# Shaping a minibinder against a LamB/YcsF family protein

A histidine sits on an exposed strand of the target, a LamB/YcsF family protein from an Akkermansiaceae bacterium, flanked by backbone groups available for pairing. The starting design, a 90-residue minibinder, laid its own strand along that edge, with a helix and its tail reaching the target helices nearby.

Target sequence: MVMPLEKVTELVRCQVEKLASLLAEAGGNLHHVKLHGALYNQANRDSSLAAAAIKGISNISKELKLYALPNGCLAAAGRAAGLTVCGEGFADRRYREDGSLMPRTEPGALITDVETAVSQTMQLLSNEEIKTICIHGDGAKAVAMLQAIHRAMNHLAAETSLP

Starting binder: MSSIEKLRKILEKQLEEVDDDDDDELLEYAIKSAEILKDLKNKMLSVEITGKKSTIEVSGELDKNGNKYLTGFVYRKDGKEEIISASKLN

This is the structural model for those sequences.
């Protein structure tokens, strides 16, 4: 789906403002913005689209953090605008060799095997550019995956903290 | 009000707007995930929990001082873009 760049900027700005209002009603504050769905992936590989999306965010506040793949066009645009970028790693998505995500429409793009997802998480955590790990799943599978990753991370922390 | 109770309130409000038949089950998976995320002191993780009509994303975040807090939001599965994650809850 193709949208003029100025409409992308306005869409992002409007949705950030709407969320800010919802959070204020609940006693919270905006902290970060994360693009979702097709926009997240398209902006990662299209510098003009990335710049338009970032303009929508930065016009509201340069103190907002951007959650994005660490080495794509969206992260680059965020840094150029002065935003803090928190790099995201995906525990249950297959990566291409260039660090981009395999499109969800391709067979095998999703990792459903818990042990494989845990192994990939541990590898992602070794990358200092990755600040957060994303996990997906249907209901109970999502919780089970999270529990397994949590155990693996706690085991690693205990081994590094032993006197 | 605890950070978990604040998160539940926000998610309940957002789920009411979606009218999803499995809202109670989806919410309980989100809250269970949030309890796990709160326990992770030095790492930021997010979980997307997919239901029939909607998805809940819950994240354990760190502020600039290293204090843990929770964020969450609900979005629909029908192919429309929802572009923003929730931010810090006090």
């Amino acid at each position: 789906m193709v949208m003029p760049l100025e409409k992308v900027t306005e869409l992002v700005r409007c949705q950030v403002e709407k969320l800010a209002s919802l959070l204020a009603e609940a006693g919270g504050n905006l902290h970060h913005v994360k693009l979702h769905g097709a926009l997240y992936n398209q902006a990662n590989r299209d510098s003009s689209l990335a710049a338009a999306a970032i303009k929508g965010i930065s016009n509201i506040s340069k103190e907002l953090k951007l959650y994005a793949l660490p080495n794509g066009c969206l992260a680059a645009a965020g840094r150029a605008a002065g935003l803090t970028v928190c790099g995201e790693g995906f525990a249950d998505r297959r990566y291409r060799e260039d660090g981009s995500l395999m499109p969800r429409t391709e067979p095998g793009a999703l990792i459903t095997d818990v042990e494989t997802a845990v192994s990939q998480t541990m590898q992602l955590l070794s990358n200092e550019e990755i600040k957060t790990i994303c996990i997906h799943g249907d209901g109970a599978k999502a919780v089970a995956m999270l529990q397994a990753i949590h155990r693996a991370m706690n085991h690693l922390a205990a081994e590094t903290s032993l006197p | 009000m605890s950070s978990i109770e604040k998160l539940r309130k926000i998610l309940e409000k957002q789920l009411e707007e979606v009218d999803d038949d499995d809202d109670d089950e989806l919410l309980e998976y989100a809250i269970k995930s949030a309890e796990i995320l709160k326990d992770l002191k030095n790492k930021m993780l997010s979980v997307e929990i997919t239901g029939k009509k909607s998805t809940i994303e819950v994240s354990g975040e760190l502020d600039k001082n290293g204090n843990k807090y929770l964020t969450g939001f609900v979005y629909r599965k029908d192919g429309k873009e929802e572009i923003i994650s929730a931010s810090k809850l006090n």

Nothing was measured in a lab: every structure and outcome here was computed. Each variant made one or more swaps in the incumbent, the best binder design up to that point.

## 1. Ser85→Ile

With Ser85→Ile in place, the target was predicted to be engaged better than by the starting design. The serine, in the binder's tail, had hydrogen-bonded to target His36. Isoleucine gave that up and settled against target Val16, Leu19, Leu30 and Val33. Covering this greasy patch was probably worth more than the polar contact, and binder Tyr75 picked up a hydrogen bond to His36. The swap was kept.

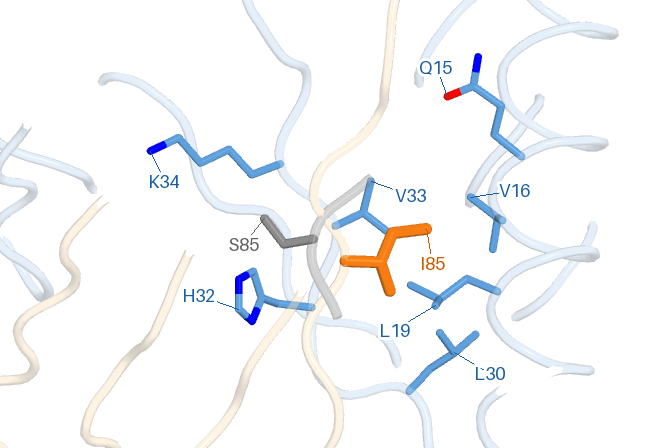
Ser85→Ile, with the old side chain gray, the new one orange, and target residues including Val16, Leu19, Leu30 and Val33 blue. These views use one predicted model apiece and draw its polar contacts as dashes; the text follows the consensus of the predictions, so the two can differ.

## 2. Ala86→Ser

With Ala86→Ser installed, the design was modelled as an equivalent binder. This tail position still rested on target His32, although its backbone hydrogen bonds to target His31 and His32 disappeared. The added hydroxyl found no evident partner, and alanine stayed.

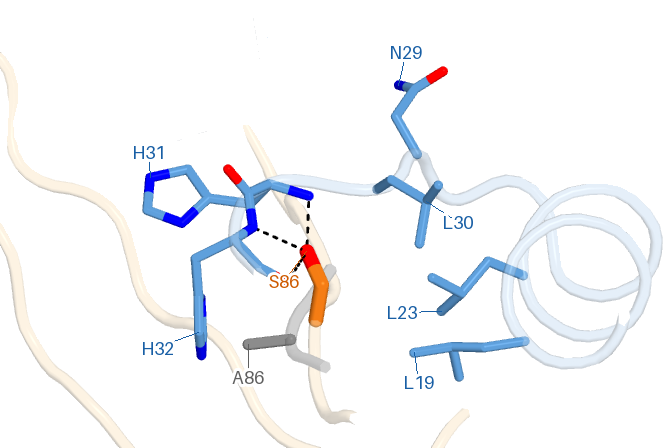
Ala86→Ser beside target Asn29, Leu30, His31 and His32.

## 3. Phe73→Asn, Ile83→Val and Ala86→Ser

The variant with Phe73→Asn, Ile83→Val and Ala86→Ser, set against the incumbent, was predicted to bind about equally well. Binder Asn73 only grazed target Leu19, where phenylalanine had packed. The shorter Val83 lost target Val12 but kept its backbone hydrogen bond to Gln15, and Ser86 loosened from target His31 and His32. New hydrogen bonds from a binder loop to target Asn154 may have offset these losses. None of the swaps was kept.

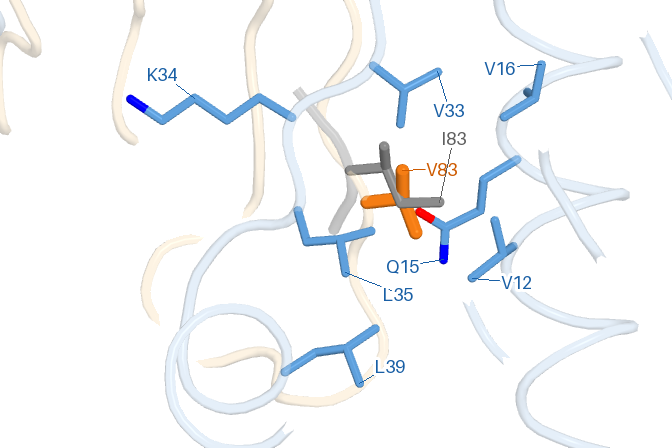
Ile83→Val near target Val12, Gln15 and Val16.

## 4. Ile36→Val, Asp39→Glu and Glu48→Arg

All told, the Ile36→Val, Asp39→Glu and Glu48→Arg variant was computed to bind more weakly. Glu48, on the binder's first strand, had formed a salt bridge with target Lys34. Arginine preserved the backbone pairing but put a positive charge beside that lysine, a plausible cost. Binder Val36 also lost target Gln147, so the blame could be shared, while position 39 remained marginal. The incumbent stood.

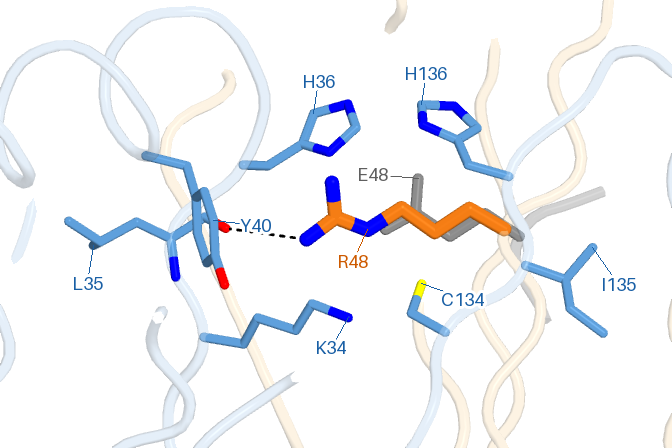
Glu48→Arg with target Lys34, Cys134 and His136.

## 5. Met44→Pro and Ser87→Gln

As long as Met44→Pro and Ser87→Gln were included, the binder was expected to outbind the incumbent. Proline, just before the binder's first strand, lost contact with target Lys131 but kept the backbone hydrogen bonds to Thr132 and Ile133. In the tail, glutamine leaned on target Leu23 as serine had.

The binder's loop at Asp39 and Lys41 also gained hydrogen bonds to the target helix bearing His150 and Asn154. Proline's rigid ring may have steadied that loop, though neither swap was tested alone. Both were carried forward.

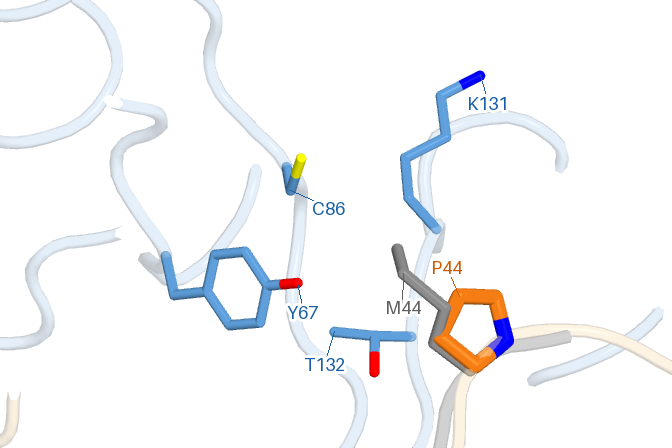
Met44→Pro beside target Tyr67, Lys131 and Thr132.

## 6. Tyr29→Thr, Pro44→Lys and Leu45→Val

With Tyr29→Thr, Pro44→Lys and Leu45→Val in place, predicted engagement of the target was far worse. Binder Leu45 had reached target Ile133, Ile135, Leu146, His150 and Met153, whereas valine reached only Met153. On the binder's second helix, threonine lost tyrosine's hold on target Ala140 and Val143. Lysine, meanwhile, came close to the like-charged target Lys65. Lost hydrophobic packing and repulsion could both have contributed, and the variant was dropped.

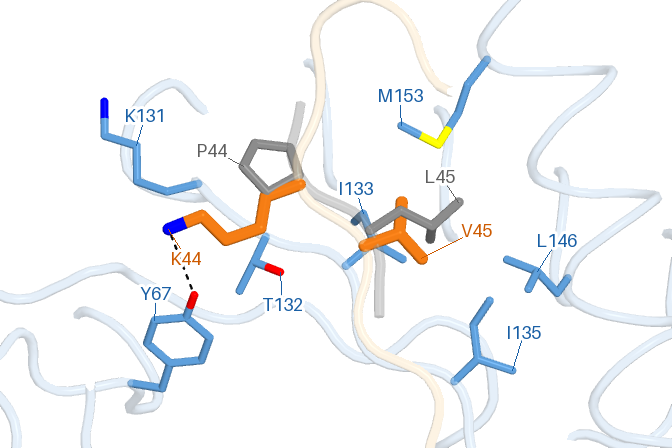
Leu45→Val and Pro44→Lys with target Thr132, Ile133, Ile135, Leu146 and Met153.

## 7. Ser33→Ala, Glu48→Ala and Glu82→Pro

With Ser33→Ala, Glu48→Ala and Glu82→Pro installed, the design was modelled as a superior binder. Binder Ala48 gave up a hydrogen bond to target His136 but still touched its ring and paired with the backbone of Ile135 and Gly137. Binder positions 33 and 82 hardly met the target before or after.

The contacts did not explain the gain. Alanine may have stabilized the helix at 33, or proline may have stiffened the tail. All three swaps entered the incumbent.

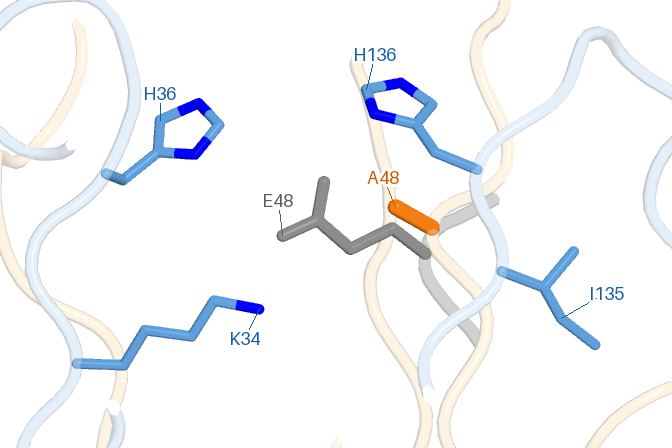
Glu48→Ala near target Lys34, His36, Ile135 and His136.

## 8. Asp39→Glu and Glu57→Lys

Set against the incumbent, the Asp39→Glu and Glu57→Lys variant was a far weaker binder in the prediction. Glu57, on the binder's second strand, had made a salt bridge with target Lys34, and lysine turned that attraction into a meeting of like charges. The binder shifted on the target, and its loop around Glu39 lost hydrogen bonds to target Asn154. Charge reversal was the likelier cause, though it was not isolated. Neither swap survived.

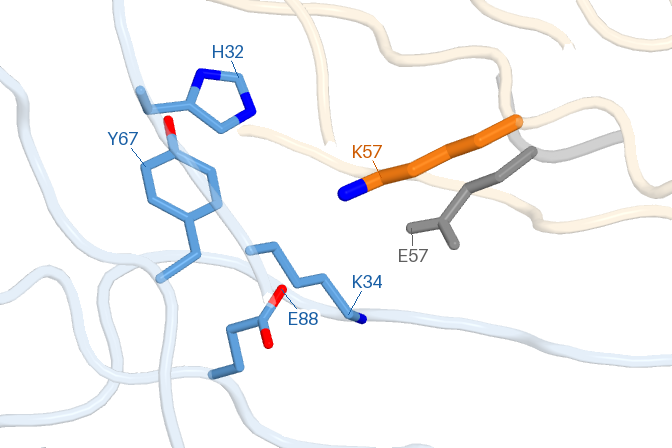
Glu57→Lys among target His32, Lys34, Tyr67 and Glu88.

## 9. Tyr75→Phe and Gln87→Asp

Overall, the Tyr75→Phe and Gln87→Asp variant was predicted to bind more weakly. Binder position 75 still lay against target His36, and position 87 against target Leu23, so the contacts offered no clear reason. A carboxylate beside leucine could have been costly, as could the missing tyrosine hydroxyl. The incumbent was retained.

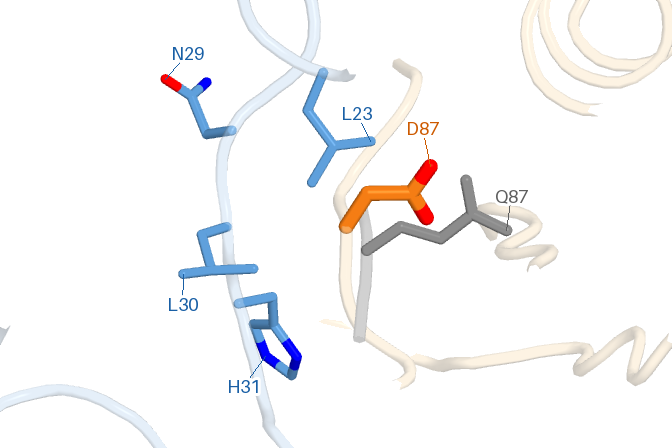
Gln87→Asp beside target Leu23, Asn29, Leu30 and His31.

## 10. Val47→Leu and Ile83→Gln

With Val47→Leu and Ile83→Gln included, the binder was expected to track the incumbent closely. Leucine met the same target residues as valine: Ile135, Ala142 and Leu146. Glutamine found no lasting partner, giving up isoleucine's contacts with target Val12, Gln15 and His36. New packing of binder Leu45 on target Ile135, and of binder Pro82 on target Met3, may have compensated. Neither swap was adopted.

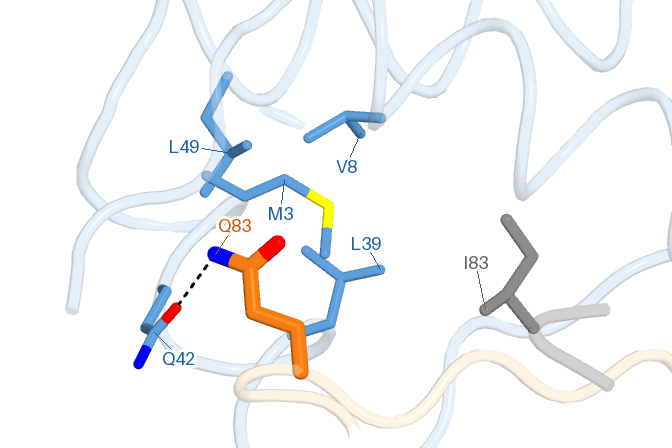
Ile83→Gln, with the old binder laid onto the new pose, near target Met3, Val8, Leu39 and Gln42.

## 11. Glu57→Gln and Glu81→Arg

With Glu57→Gln and Glu81→Arg in place, the target was engaged far worse in the model. Glutamine is close to glutamate in size but uncharged, and it traded the salt bridge with target Lys34 for a hydrogen bond to target His36. Binder position 81 went from brushing target Gln15 to having no stable contact. Together with variant 8, this suggested that the negative charge at 57 mattered, although each result involved a second swap. The variant was set aside.

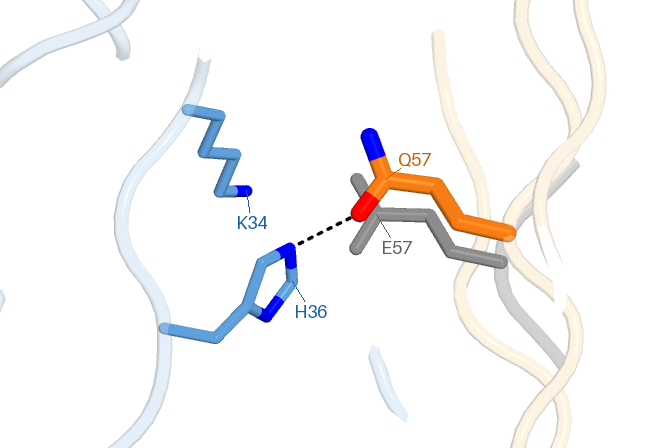
Glu57→Gln with target Lys34 and His36.

## 12. Pro44→Asn

With Pro44→Asn installed, the design came out as an equivalent binder in the prediction. Asparagine kept the backbone pairing with target Ile133, extended it to Lys131 and hydrogen-bonded to Thr132. The preceding binder loop lost hydrogen bonds to target Met153 and Asn154, perhaps cancelling any benefit. Proline stayed, though it did not appear essential.

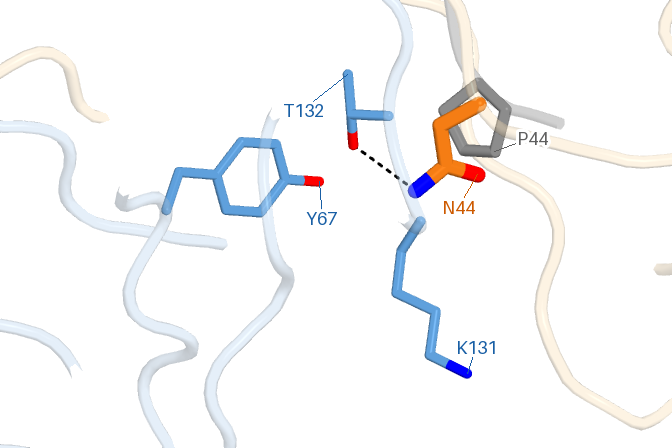
Pro44→Asn near target Tyr67, Lys131 and Thr132.

## 13. Pro44→Lys, Ala86→His and Lys88→Gln

The Pro44→Lys, Ala86→His and Lys88→Gln variant, compared with the incumbent, was computed to be a weaker binder. Binder Lys44 maintained the backbone pairing and added contact with target Tyr67. In the tail, the bulkier His86 kept target His32 but lost Val33, and Gln88 exchanged a backbone link to target Asn29 for a hydrogen bond to His31. Binder Tyr69 lost its own bond to that histidine. The tail may have fitted less well, but no single swap could be blamed, and none was kept.

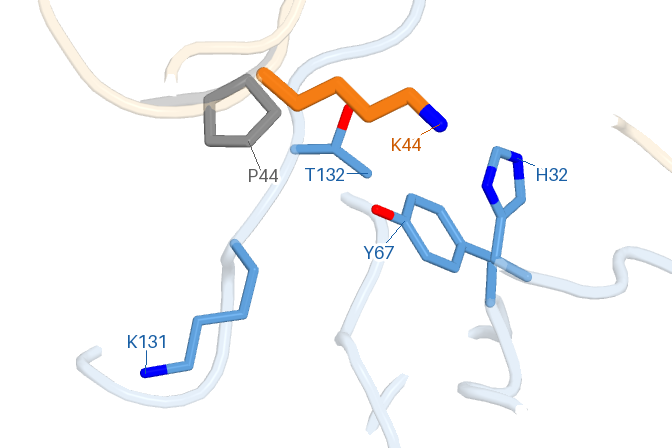
Pro44→Lys with target His32, Tyr67, Lys131 and Thr132.

## 14. Ile49→Pro

All told, the Ile49→Pro variant was predicted to bind far more weakly. Isoleucine, late in the binder's first strand, had covered target Gly139 and Ala142, which proline scarcely reached. Proline also lacks a backbone NH and fits poorly within strands, so it probably distorted the paired edge. More distant hydrogen bonds to target His150 and Asn154 vanished too. Isoleucine remained.

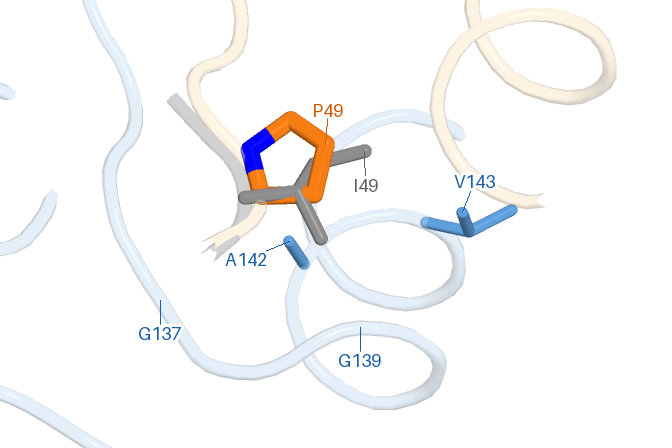
Ile49→Pro beside target Gly137, Gly139, Ala142 and Val143.

## 15. Lys43→Tyr, Ile84→Val and Ile85→Met

As long as it carried Lys43→Tyr, Ile84→Val and Ile85→Met, the binder was expected to underperform the incumbent by a wide margin. Tyrosine lost the hydrogen bonds that lysine had made to the target backbone at Asn127 and Ile130. Binder Val84 left target Gln15, Val16 and Val33 for Lys34.

Binder Ile85 had by now shifted to pair with the backbone of target Lys34 and touch His36, whereas methionine lay against target Leu19 and Val33. Disruption of the loop, the tail or both could have explained the drop, and the swaps were discarded.

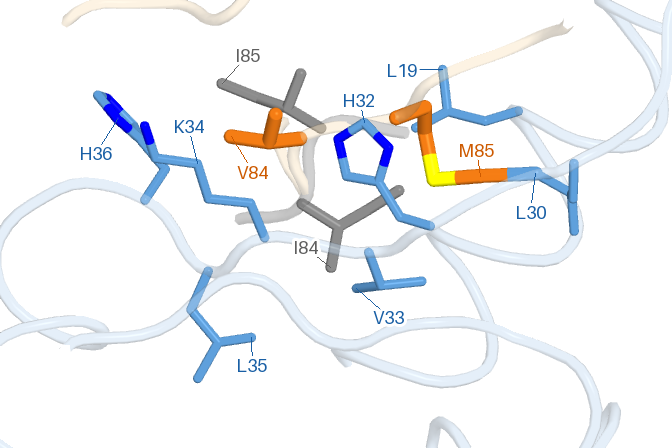
Ile84→Val and Ile85→Met among target Leu19, Val33, Lys34 and His36.

## 16. Lys88→Arg

With Lys88→Arg in place, the target was predicted to be engaged about as well as by the incumbent. Arginine preserved the positive charge and the contact with target His31, while the backbone link to target Asn29 disappeared at no apparent cost. Lysine was retained.

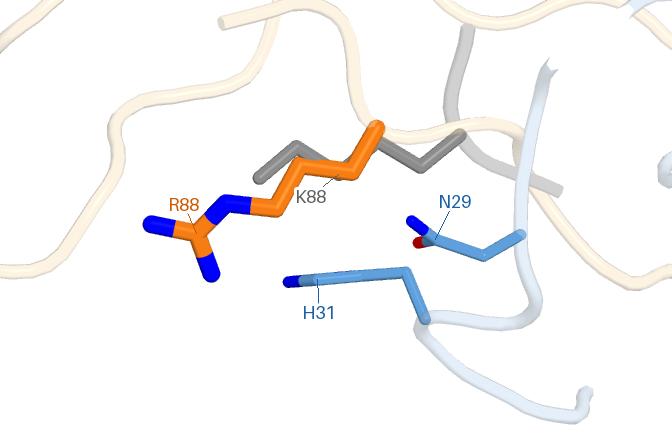
Lys88→Arg next to target Asn29 and His31.

## What this target wants from a binder

The best design was variant 7, which carried Ser33→Ala, Met44→Pro, Glu48→Ala, Glu82→Pro, Ser85→Ile and Ser87→Gln. It was predicted to bind far better than the starting design, with a confidently modelled interface.

Final binder: MSSIEKLRKILEKQLEEVDDDDDDELLEYAIKAAEILKDLKNKPLSVAITGKKSTIEVSGELDKNGNKYLTGFVYRKDGKEPIIIAQKLN

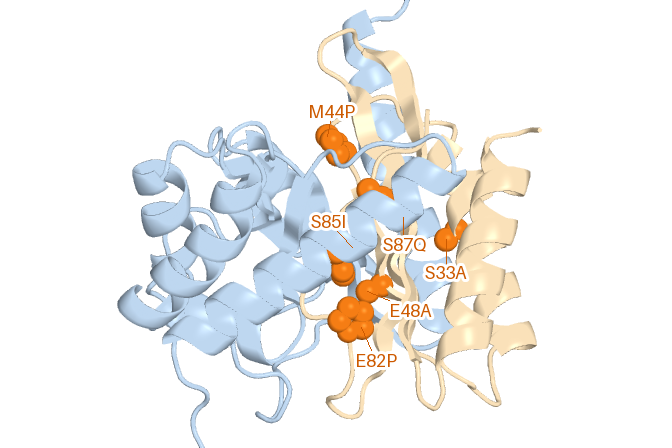
The final complex, with the target pale blue, the binder pale orange, and side chains that differ from the start as orange spheres.

The predictions favored a binder strand paired with the target backbone from Ile133 to Gly137. Hydrophobic side chains at binder positions 45, 47 and 49, supported by Tyr29 and Ile36, covered the neighboring target helix. Leucine's reach appeared useful at 45, while valine or leucine served at 47. The predictions also favored glutamate at 57, facing target Lys34, and a hydrophobic tail with isoleucines at 84 and 85. Only Ser85→Ile was shown to help on its own.

There was some latitude in the binder's loops: proline or asparagine at 44, alanine or serine at 86, and lysine or arginine at 88. The clearest thing to avoid was proline at 49. Less certainly, because the swaps came in groups, the predictions argued against positive charge near target Lys34, lysine at binder position 44, aspartate at 87, and smaller side chains at 29, 45 or 84.